Biochemist: The target is the copper chaperone CopZ from Gracilimonas: MKTLTKTILRSDELNCPSCVNNIESNLNSMEGIEKATVKFNSGKIEVDHNPELVTEDDLLAAVQQSGYSATVSPF

The starting antibody Fv is: VH: EVQLVESGGGLVQPGGSLRLSCAASGFKKGGLNMDWVRQAPGKGLEWVADVELGDGAKIYNQRFKGRFTLSVDRSKNTLYLQMNSLRAEDTAVYYCARGPYFSRRFIYWGQGTLVTVSS VL: DIQMTQSPSSLSASVGDRVTITCKASQDITKYLAWYQQKPGKAPKLLIYSASKLKTGVPSRFSGSGSGTDFTLTISSLQPEDFATYYCQQGGNSPYTFGQGTKVEIK

Backbone model:
Amino acid sequence: MKTLTKTILRSDELNCPSCVNNIESNLNSMEGIEKATVKFNSGKIEVDHNPELVTEDDLLAAVQQSGYSATVSPF
Amino acid sequence: EVQLVESGGGLVQPGGSLRLSCAASGFKKGGLNMDWVRQAPGKGLEWVADVELGDGAKIYNQRFKGRFTLSVDRSKNTLYLQMNSLRAEDTAVYYCARGPYFSRRFIYWGQGTLVTVSS
Amino acid sequence: DIQMTQSPSSLSASVGDRVTITCKASQDITKYLAWYQQKPGKAPKLLIYSASKLKTGVPSRFSGSGSGTDFTLTISSLQPEDFATYYCQQGGNSPYTFGQGTKVEIK
């Protein structure tokens, strides 16, 4: 049974449009991520994912591997 | 449909070499490491090594230092375990497994391939 | 290396019994602990990840708890299909290590 969850991350470090492309490309290539969208102007990263394959901690680690720090946000 | 299929197991004499293969299919290109985990007959599980497919970093259990090495054929989505200087204690079922690189847990498993090291 | 010690090494139980298996880590692993079930001739199957999160498809009679160094797997009402060997595994630091296993046998 497949379960999708939406997780919102926020980062103060999204300083350029190419940051968006790098983060989106990296996240969207990951097994367990349905869709990742970065909103550059708000610093928001919205991710639809299977939490068994990609937990919130996995998402934070993946964003950090792309070179950015982020936190989980309710909005 | 995701799948992991190990092959290359068999009977080998002590001191010999063997190369195991793990063919992965149905996965996206990123997000999961590939690992080898072994289990000697009647014994518990032992992690052998993994590779992070993003940057190609390889991490080995130090117990196997110098004898086991990983290589990856990205065009075939296949992980290899080259085992050299084999000893009787290396007799085990070798499983290929996959899971996220952070907070390692093994979500997908192959059926295993048996390696027997005996005279 | 982080040593993972399971207790007991084996147990006998009847269908309907509550079964508790413990796992102790030699160092703090926060919540990065997984539980596996293995039946003879089969690969291990992930039951619980992040100490307490139940994998989809695993019956709700399985539960996990703990953090730091002390962890528990509980089967609230043992069923015939639950007779197997159970392993804990830490995923925080390489080498990623498993407990020695707990064999659950029919009484």

Structural biologist: All the structures and binding outcomes here are computed, not measured.

Biochemist: Numbering sequentially along the heavy chain (HC) and light chain (LC), what does LC Tyr32Phe do in CDR-L1?

Structural biologist: Predicted binding is about the same, so we keep the starting design. Tyrosine hydrogen-bonds to the target's helical Asp57, while phenylalanine just rests against it. The hydroxyl seems dispensable.

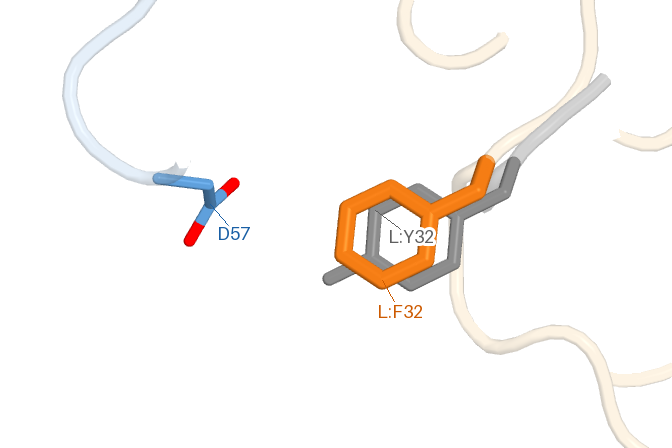
LC Tyr32Phe beside target Asp57, with the old side chain gray, the new one orange and the target blue. Dashes in these pictures mark polar contacts in a single prediction; the text counts only contacts that most of the models share.

Biochemist: And HC Gly30Arg, in CDR-H1?

Structural biologist: It comes out level in the prediction and is not kept. Arginine retains glycine's backbone hydrogen bonds to target Ser29 and Glu31, adds bonds to Asn26 and Ser29, and packs against Ser29 and Met30. The cost of immobilizing a long side chain may offset those gains.

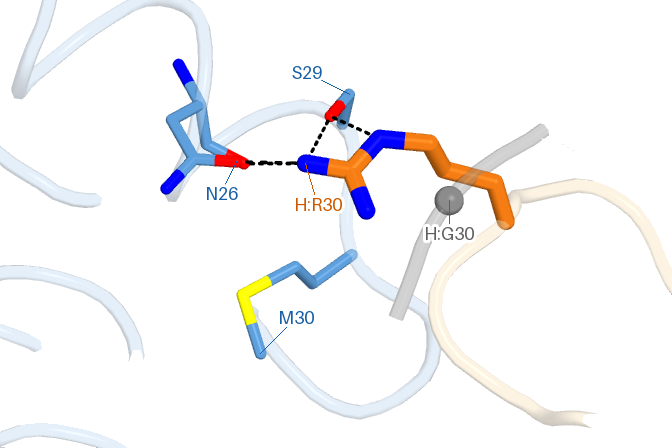
HC Gly30Arg with target Asn26, Ser29 and Met30.

Biochemist: What about LC Leu54Asn with LC Lys55Glu, in CDR-L2?

Structural biologist: The pair is predicted to bind more weakly and is dropped. Both original residues graze target Glu52, and the variant has no reliable pose. A new negative charge near that glutamate could be repelled, though either substitution may be responsible.

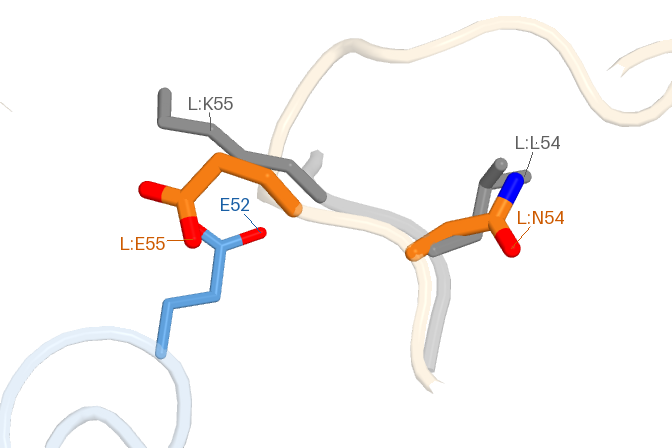
LC Leu54Asn and Lys55Glu near target Glu52, with the variant laid onto the earlier pose.

Biochemist: How does LC Tyr49Ala fare, in the framework?

Structural biologist: It comes out behind in the prediction, so tyrosine stays. The ring lies against Glu52 and Thr55 in a target loop. With alanine the binding arrangement is uncertain, plausibly because a methyl group cannot replace that broad surface.

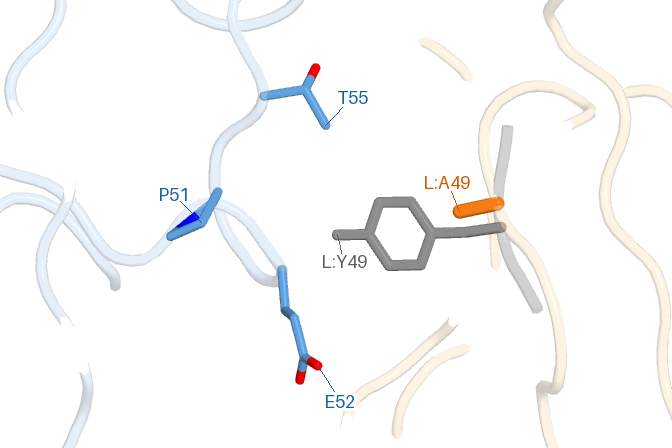
LC Tyr49Ala with target Pro51, Glu52 and Thr55.

Biochemist: Next is HC Gly31Lys in CDR-H1, with HC Ser103Tyr in CDR-H3.

Structural biologist: This variant is predicted to bind more tightly and becomes the working design. Glycine only brushes target Met30 and Glu31. Lysine hydrogen-bonds to Asn26, packs against Ser29 and Met30, and makes backbone bonds to Ser29 and Glu31, while HC Gly30 loses its bond to Glu31.

At HC 103, a serine that hardly reaches target Asp58 gives way to a ring lying on Asp57. HC Pro100 also gains contact with target Leu53. Both larger side chains seem to fill unused space, but their contributions cannot be separated.

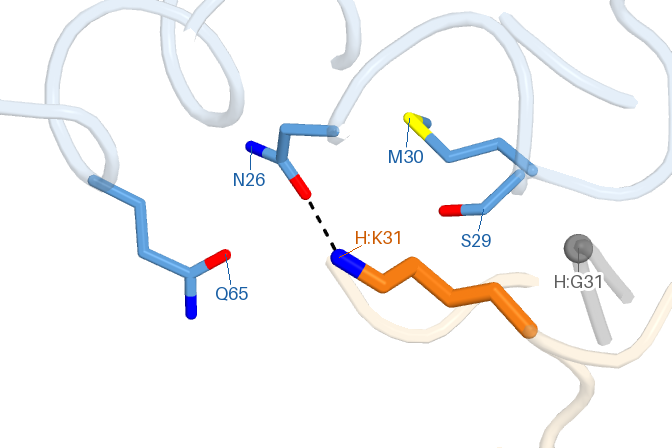
HC Gly31Lys with target Asn26, Ser29, Met30 and Gln65, the old binder laid onto the new pose.

Biochemist: Suppose we combine HC Lys31Tyr with HC Arg98Asn and HC Arg105Phe, both in CDR-H3.

Structural biologist: The predicted effect is strongly negative, and we keep none of them. No dependable pose emerges. The variant removes the lysine that bonds to target Asn26, along with HC Arg105, which forms a salt bridge with target Asp58 and bonds to the Glu52 backbone. HC Arg98 has no stable target contact at this stage. Losing three positive charges against an acidic surface is a plausible cause.

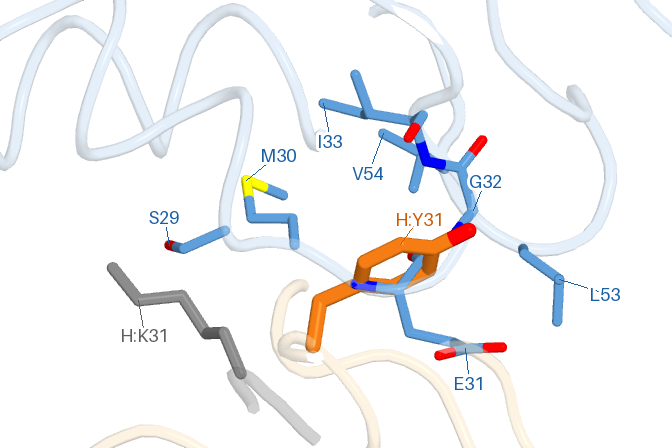
HC Lys31Tyr amid target Ser29 to Ile33, Leu53 and Val54, with the variant laid onto the earlier pose.

Biochemist: What happens with HC Tyr103Arg and LC Lys55Phe?

Structural biologist: They come out far behind in the prediction and are discarded. The ring on target Asp57 goes, as does the lysine skimming Glu52, and the variant cannot be placed with confidence. Arginine might seem a natural partner for aspartate, but a flat ring may fit better here. The LC substitution could also be the cause.

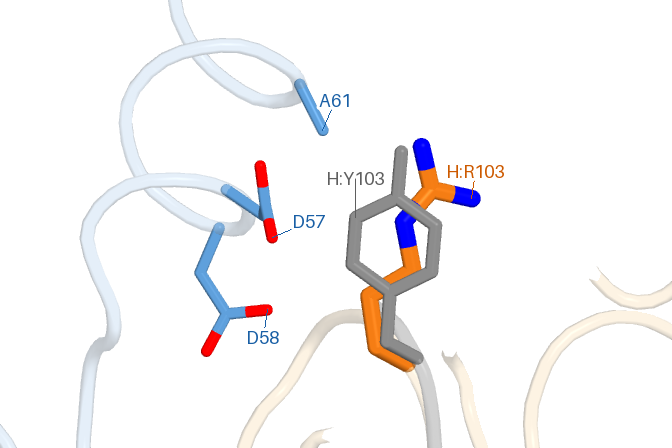
HC Tyr103Arg with target Asp57, Asp58 and Ala61.

Biochemist: And HC Tyr101Phe, in CDR-H3, with LC Tyr49Phe?

Structural biologist: Predicted binding hardly moves, and the working design stands. HC 101 goes from a glancing contact with target Gln65 to nothing steady. LC Phe49 covers target Glu52 and Thr55 as tyrosine does. Given the alanine result, the ring appears to matter there more than the hydroxyl.

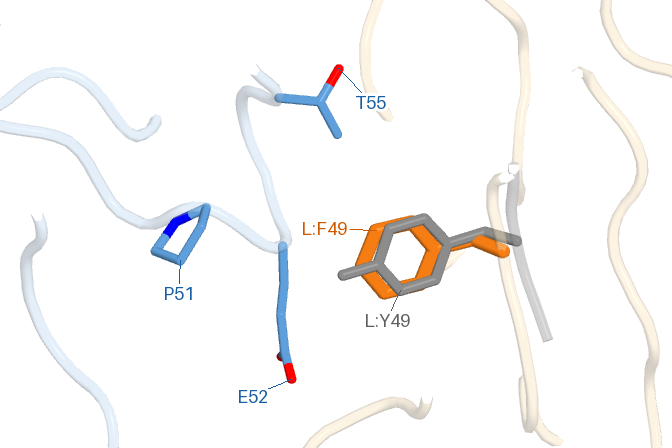
LC Tyr49Phe with target Pro51, Glu52 and Thr55.

Biochemist: What does HC Gly30Pro do in CDR-H1?

Structural biologist: It is predicted to boost binding, and we carry it forward. Glycine by now barely meets target Ser29, whereas proline sits against it. Proline also restricts the backbone and may hold the loop in a useful shape. Arginine would offer no such restraint, although that variant has a different neighbor at HC 31.

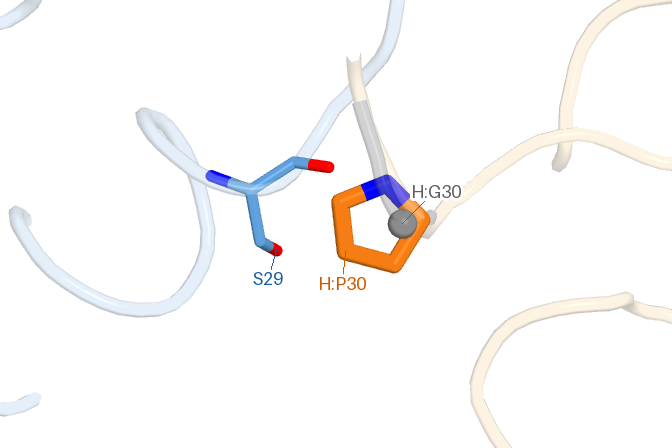
HC Gly30Pro with target Ser29.

Biochemist: How about HC Phe102Tyr in CDR-H3, with LC Tyr96Ser in CDR-L3?

Structural biologist: The predicted effect is positive, and both join the working design. Phenylalanine packs against target Met30, Asp58, Ala61, Ala62 and Gln65. Tyrosine keeps most of that packing and adds a hydrogen bond to Gln65, while HC Tyr101 loses one to the same residue. A ring with a polar tip seems to suit this partly hydrophobic patch. LC 96 has no lasting target contact either way, but an indirect contribution remains possible.

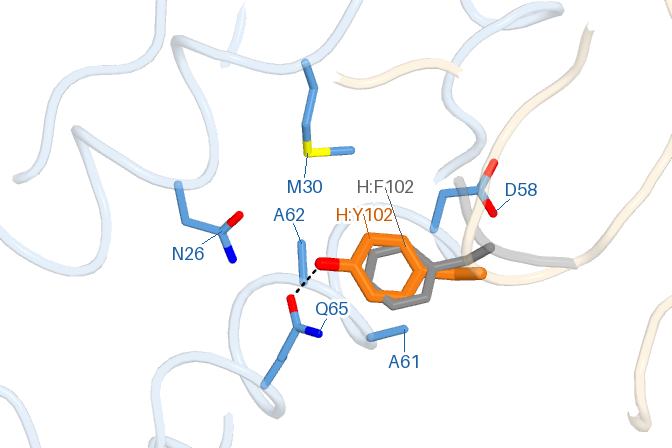
HC Phe102Tyr with target Asn26, Met30, Asp58, Ala61, Ala62 and Gln65.

Biochemist: Now take HC Lys31Phe, HC Tyr102Phe and HC Tyr103Ser together.

Structural biologist: That variant is predicted to bind far more weakly and is set aside. It has no trustworthy pose. It gives up the lysine that bonds to target Asn26, the hydroxyl available to Gln65, and the ring now covering Asp57, Asp58 and Ala61. These losses may compound, but their shares are unknown.

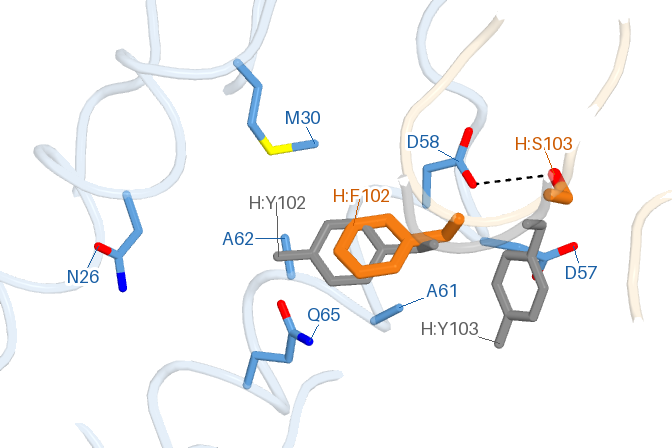
HC Tyr102Phe and Tyr103Ser with target Asn26, Met30, Asp57, Asp58, Ala61, Ala62 and Gln65.

Biochemist: What about HC Leu32Phe in CDR-H1, with HC Glu52Ala in CDR-H2?

Structural biologist: The pair comes out behind in the prediction and is not adopted. Leucine and phenylalanine both lean on target Glu31, while neither residue at HC 52 holds a target contact. HC Lys31 gains a hydrogen bond to target Gln65, and HC Tyr103 a backbone bond to Asp58. However, HC Lys31 stops packing against Ser29, and HC Pro100 against Leu53. The bulkier ring may be shifting the loops.

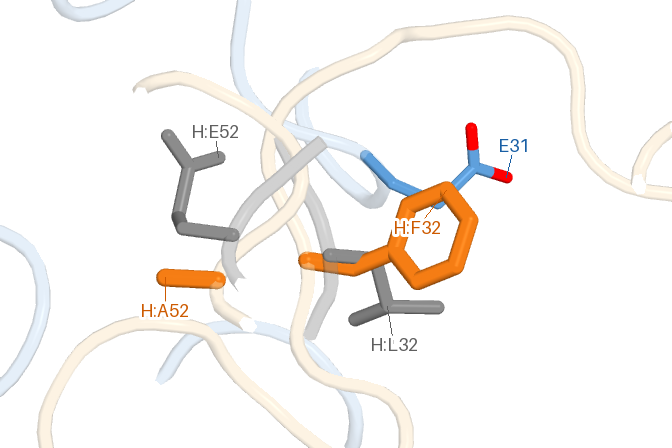
HC Leu32Phe and Glu52Ala, shown with target Glu31.

Biochemist: And HC Glu52Ala with HC Gly54His, also in CDR-H2, and LC Thr30Ser in CDR-L1?

Structural biologist: This one comes out ahead in the prediction, and all three enter the working design. None of these positions steadily touches the target before or after, so direct contacts do not explain it. The same HC Lys31 and Tyr103 bonds appear as in the previous variant, and HC Pro100 again leaves target Leu53. This time HC Arg98 also forms a salt bridge with target Glu31, which may help. Since both variants carry HC Glu52Ala, HC Leu32Phe looks the likelier cause of the previous setback.

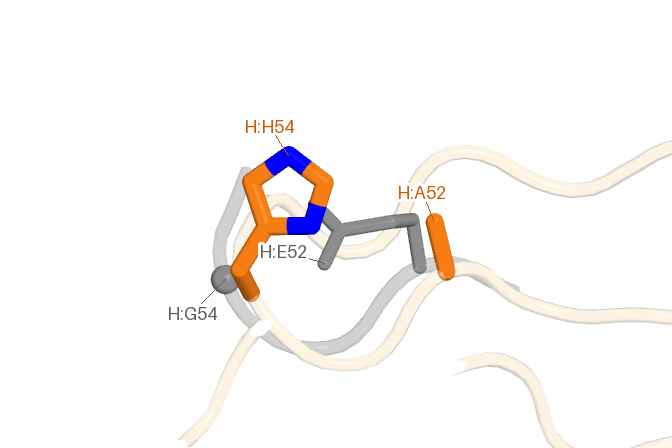
HC Glu52Ala and Gly54His, with no target residue close enough to draw.

Biochemist: What comes of HC Tyr102Arg with LC Tyr49Phe?

Structural biologist: The combination is predicted to diminish binding, so both tyrosines stay. HC Tyr102 now hydrogen-bonds to target Asn26 and Gln65 and packs broadly from Met30 across to Ala62. Arginine keeps only the contact with Ala61. HC Tyr101 regains a bond to target Gln65, but the newly gained bonds of HC Lys31, Arg98 and Tyr103 disappear. LC Phe49 packs as before and seems tolerated in the earlier pairing, which points to the lost ring at HC 102.

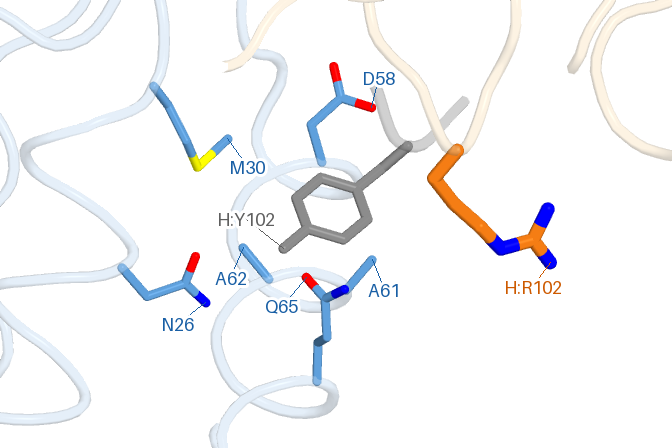
HC Tyr102Arg with target Asn26, Met30, Asp58, Ala61, Ala62 and Gln65.

Biochemist: How does HC Gly26Gln do, in CDR-H1?

Structural biologist: The predicted effect is roughly neutral, and glycine remains. It only grazes target Glu31, and glutamine finds no steady partner. HC Phe27 and HC Lys28 lose their contacts with Glu31 at little apparent cost, suggesting this edge of the interface is forgiving.

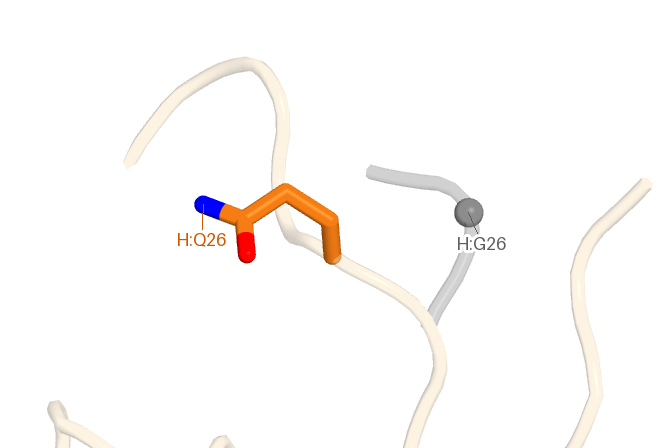
HC Gly26Gln, with the old binder laid onto the new pose and no target residue close enough to draw.

Biochemist: And LC Ser50Tyr, in CDR-L2?

Structural biologist: It is predicted to bind more weakly and is left out. Serine scarcely touches target Thr55. Tyrosine packs against Asp57 and hydrogen-bonds to it, but LC Lys31 loses its salt bridge to that aspartate. The new contact seems to displace a more valuable one.

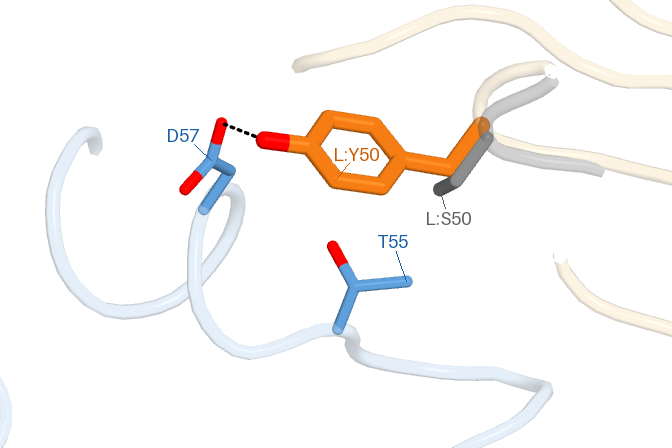
LC Ser50Tyr with target Thr55 and Asp57.

Biochemist: Which design is best overall?

Structural biologist: The one carrying HC Gly30Pro, Gly31Lys, Glu52Ala, Gly54His, Phe102Tyr and Ser103Tyr, with LC Thr30Ser and Tyr96Ser. It comes out far ahead of the start in the prediction, and its interface is modelled with confidence.

Its sequence is: VH: EVQLVESGGGLVQPGGSLRLSCAASGFKKPKLNMDWVRQAPGKGLEWVADVALHDGAKIYNQRFKGRFTLSVDRSKNTLYLQMNSLRAEDTAVYYCARGPYYYRRFIYWGQGTLVTVSS VL: DIQMTQSPSSLSASVGDRVTITCKASQDISKYLAWYQQKPGKAPKLLIYSASKLKTGVPSRFSGSGSGTDFTLTISSLQPEDFATYYCQQGGNSPSTFGQGTKVEIK

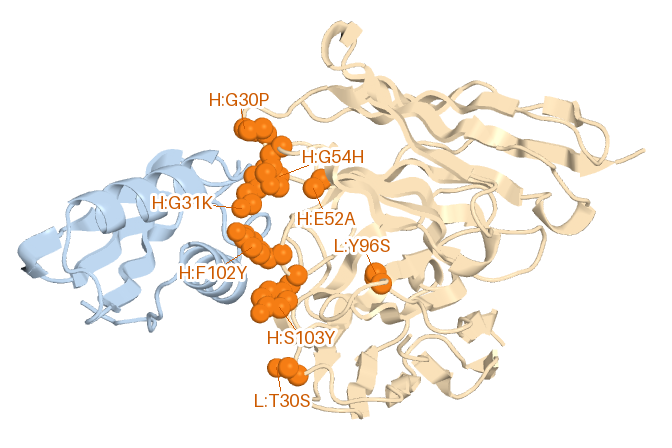
The final complex, with the target pale blue, the binder pale orange and side chains that differ from the start as orange spheres.

Biochemist: So what does this target want from a binder?

Structural biologist: The predictions favor rings on the target's surface and positive charges beside its acids. HC Tyr102 spans target Met30, Ala61 and Ala62 while bonding to Asn26 and Gln65, and HC Tyr103 covers Asp57 and Asp58. LC 49 needs an aromatic ring against target Glu52 and Thr55, and HC Ile107 and Tyr108 supply packing against Leu53. Salt bridges join HC Arg98 to target Glu31, HC Arg105 to Asp58, and LC Lys31 to Asp57. Along target Asn26 to Glu31, the favored CDR-H1 has proline at HC 30, lysine at 31 and leucine at 32.

The predictions argue against shrinking LC 49 to alanine or crowding the Asp57 salt bridge from LC 50. Less certainly, since these substitutions come in groups, they disfavor arginine in place of the HC 102 or 103 rings, aromatics at HC 31 or 32, and replacing the lysine at LC 55.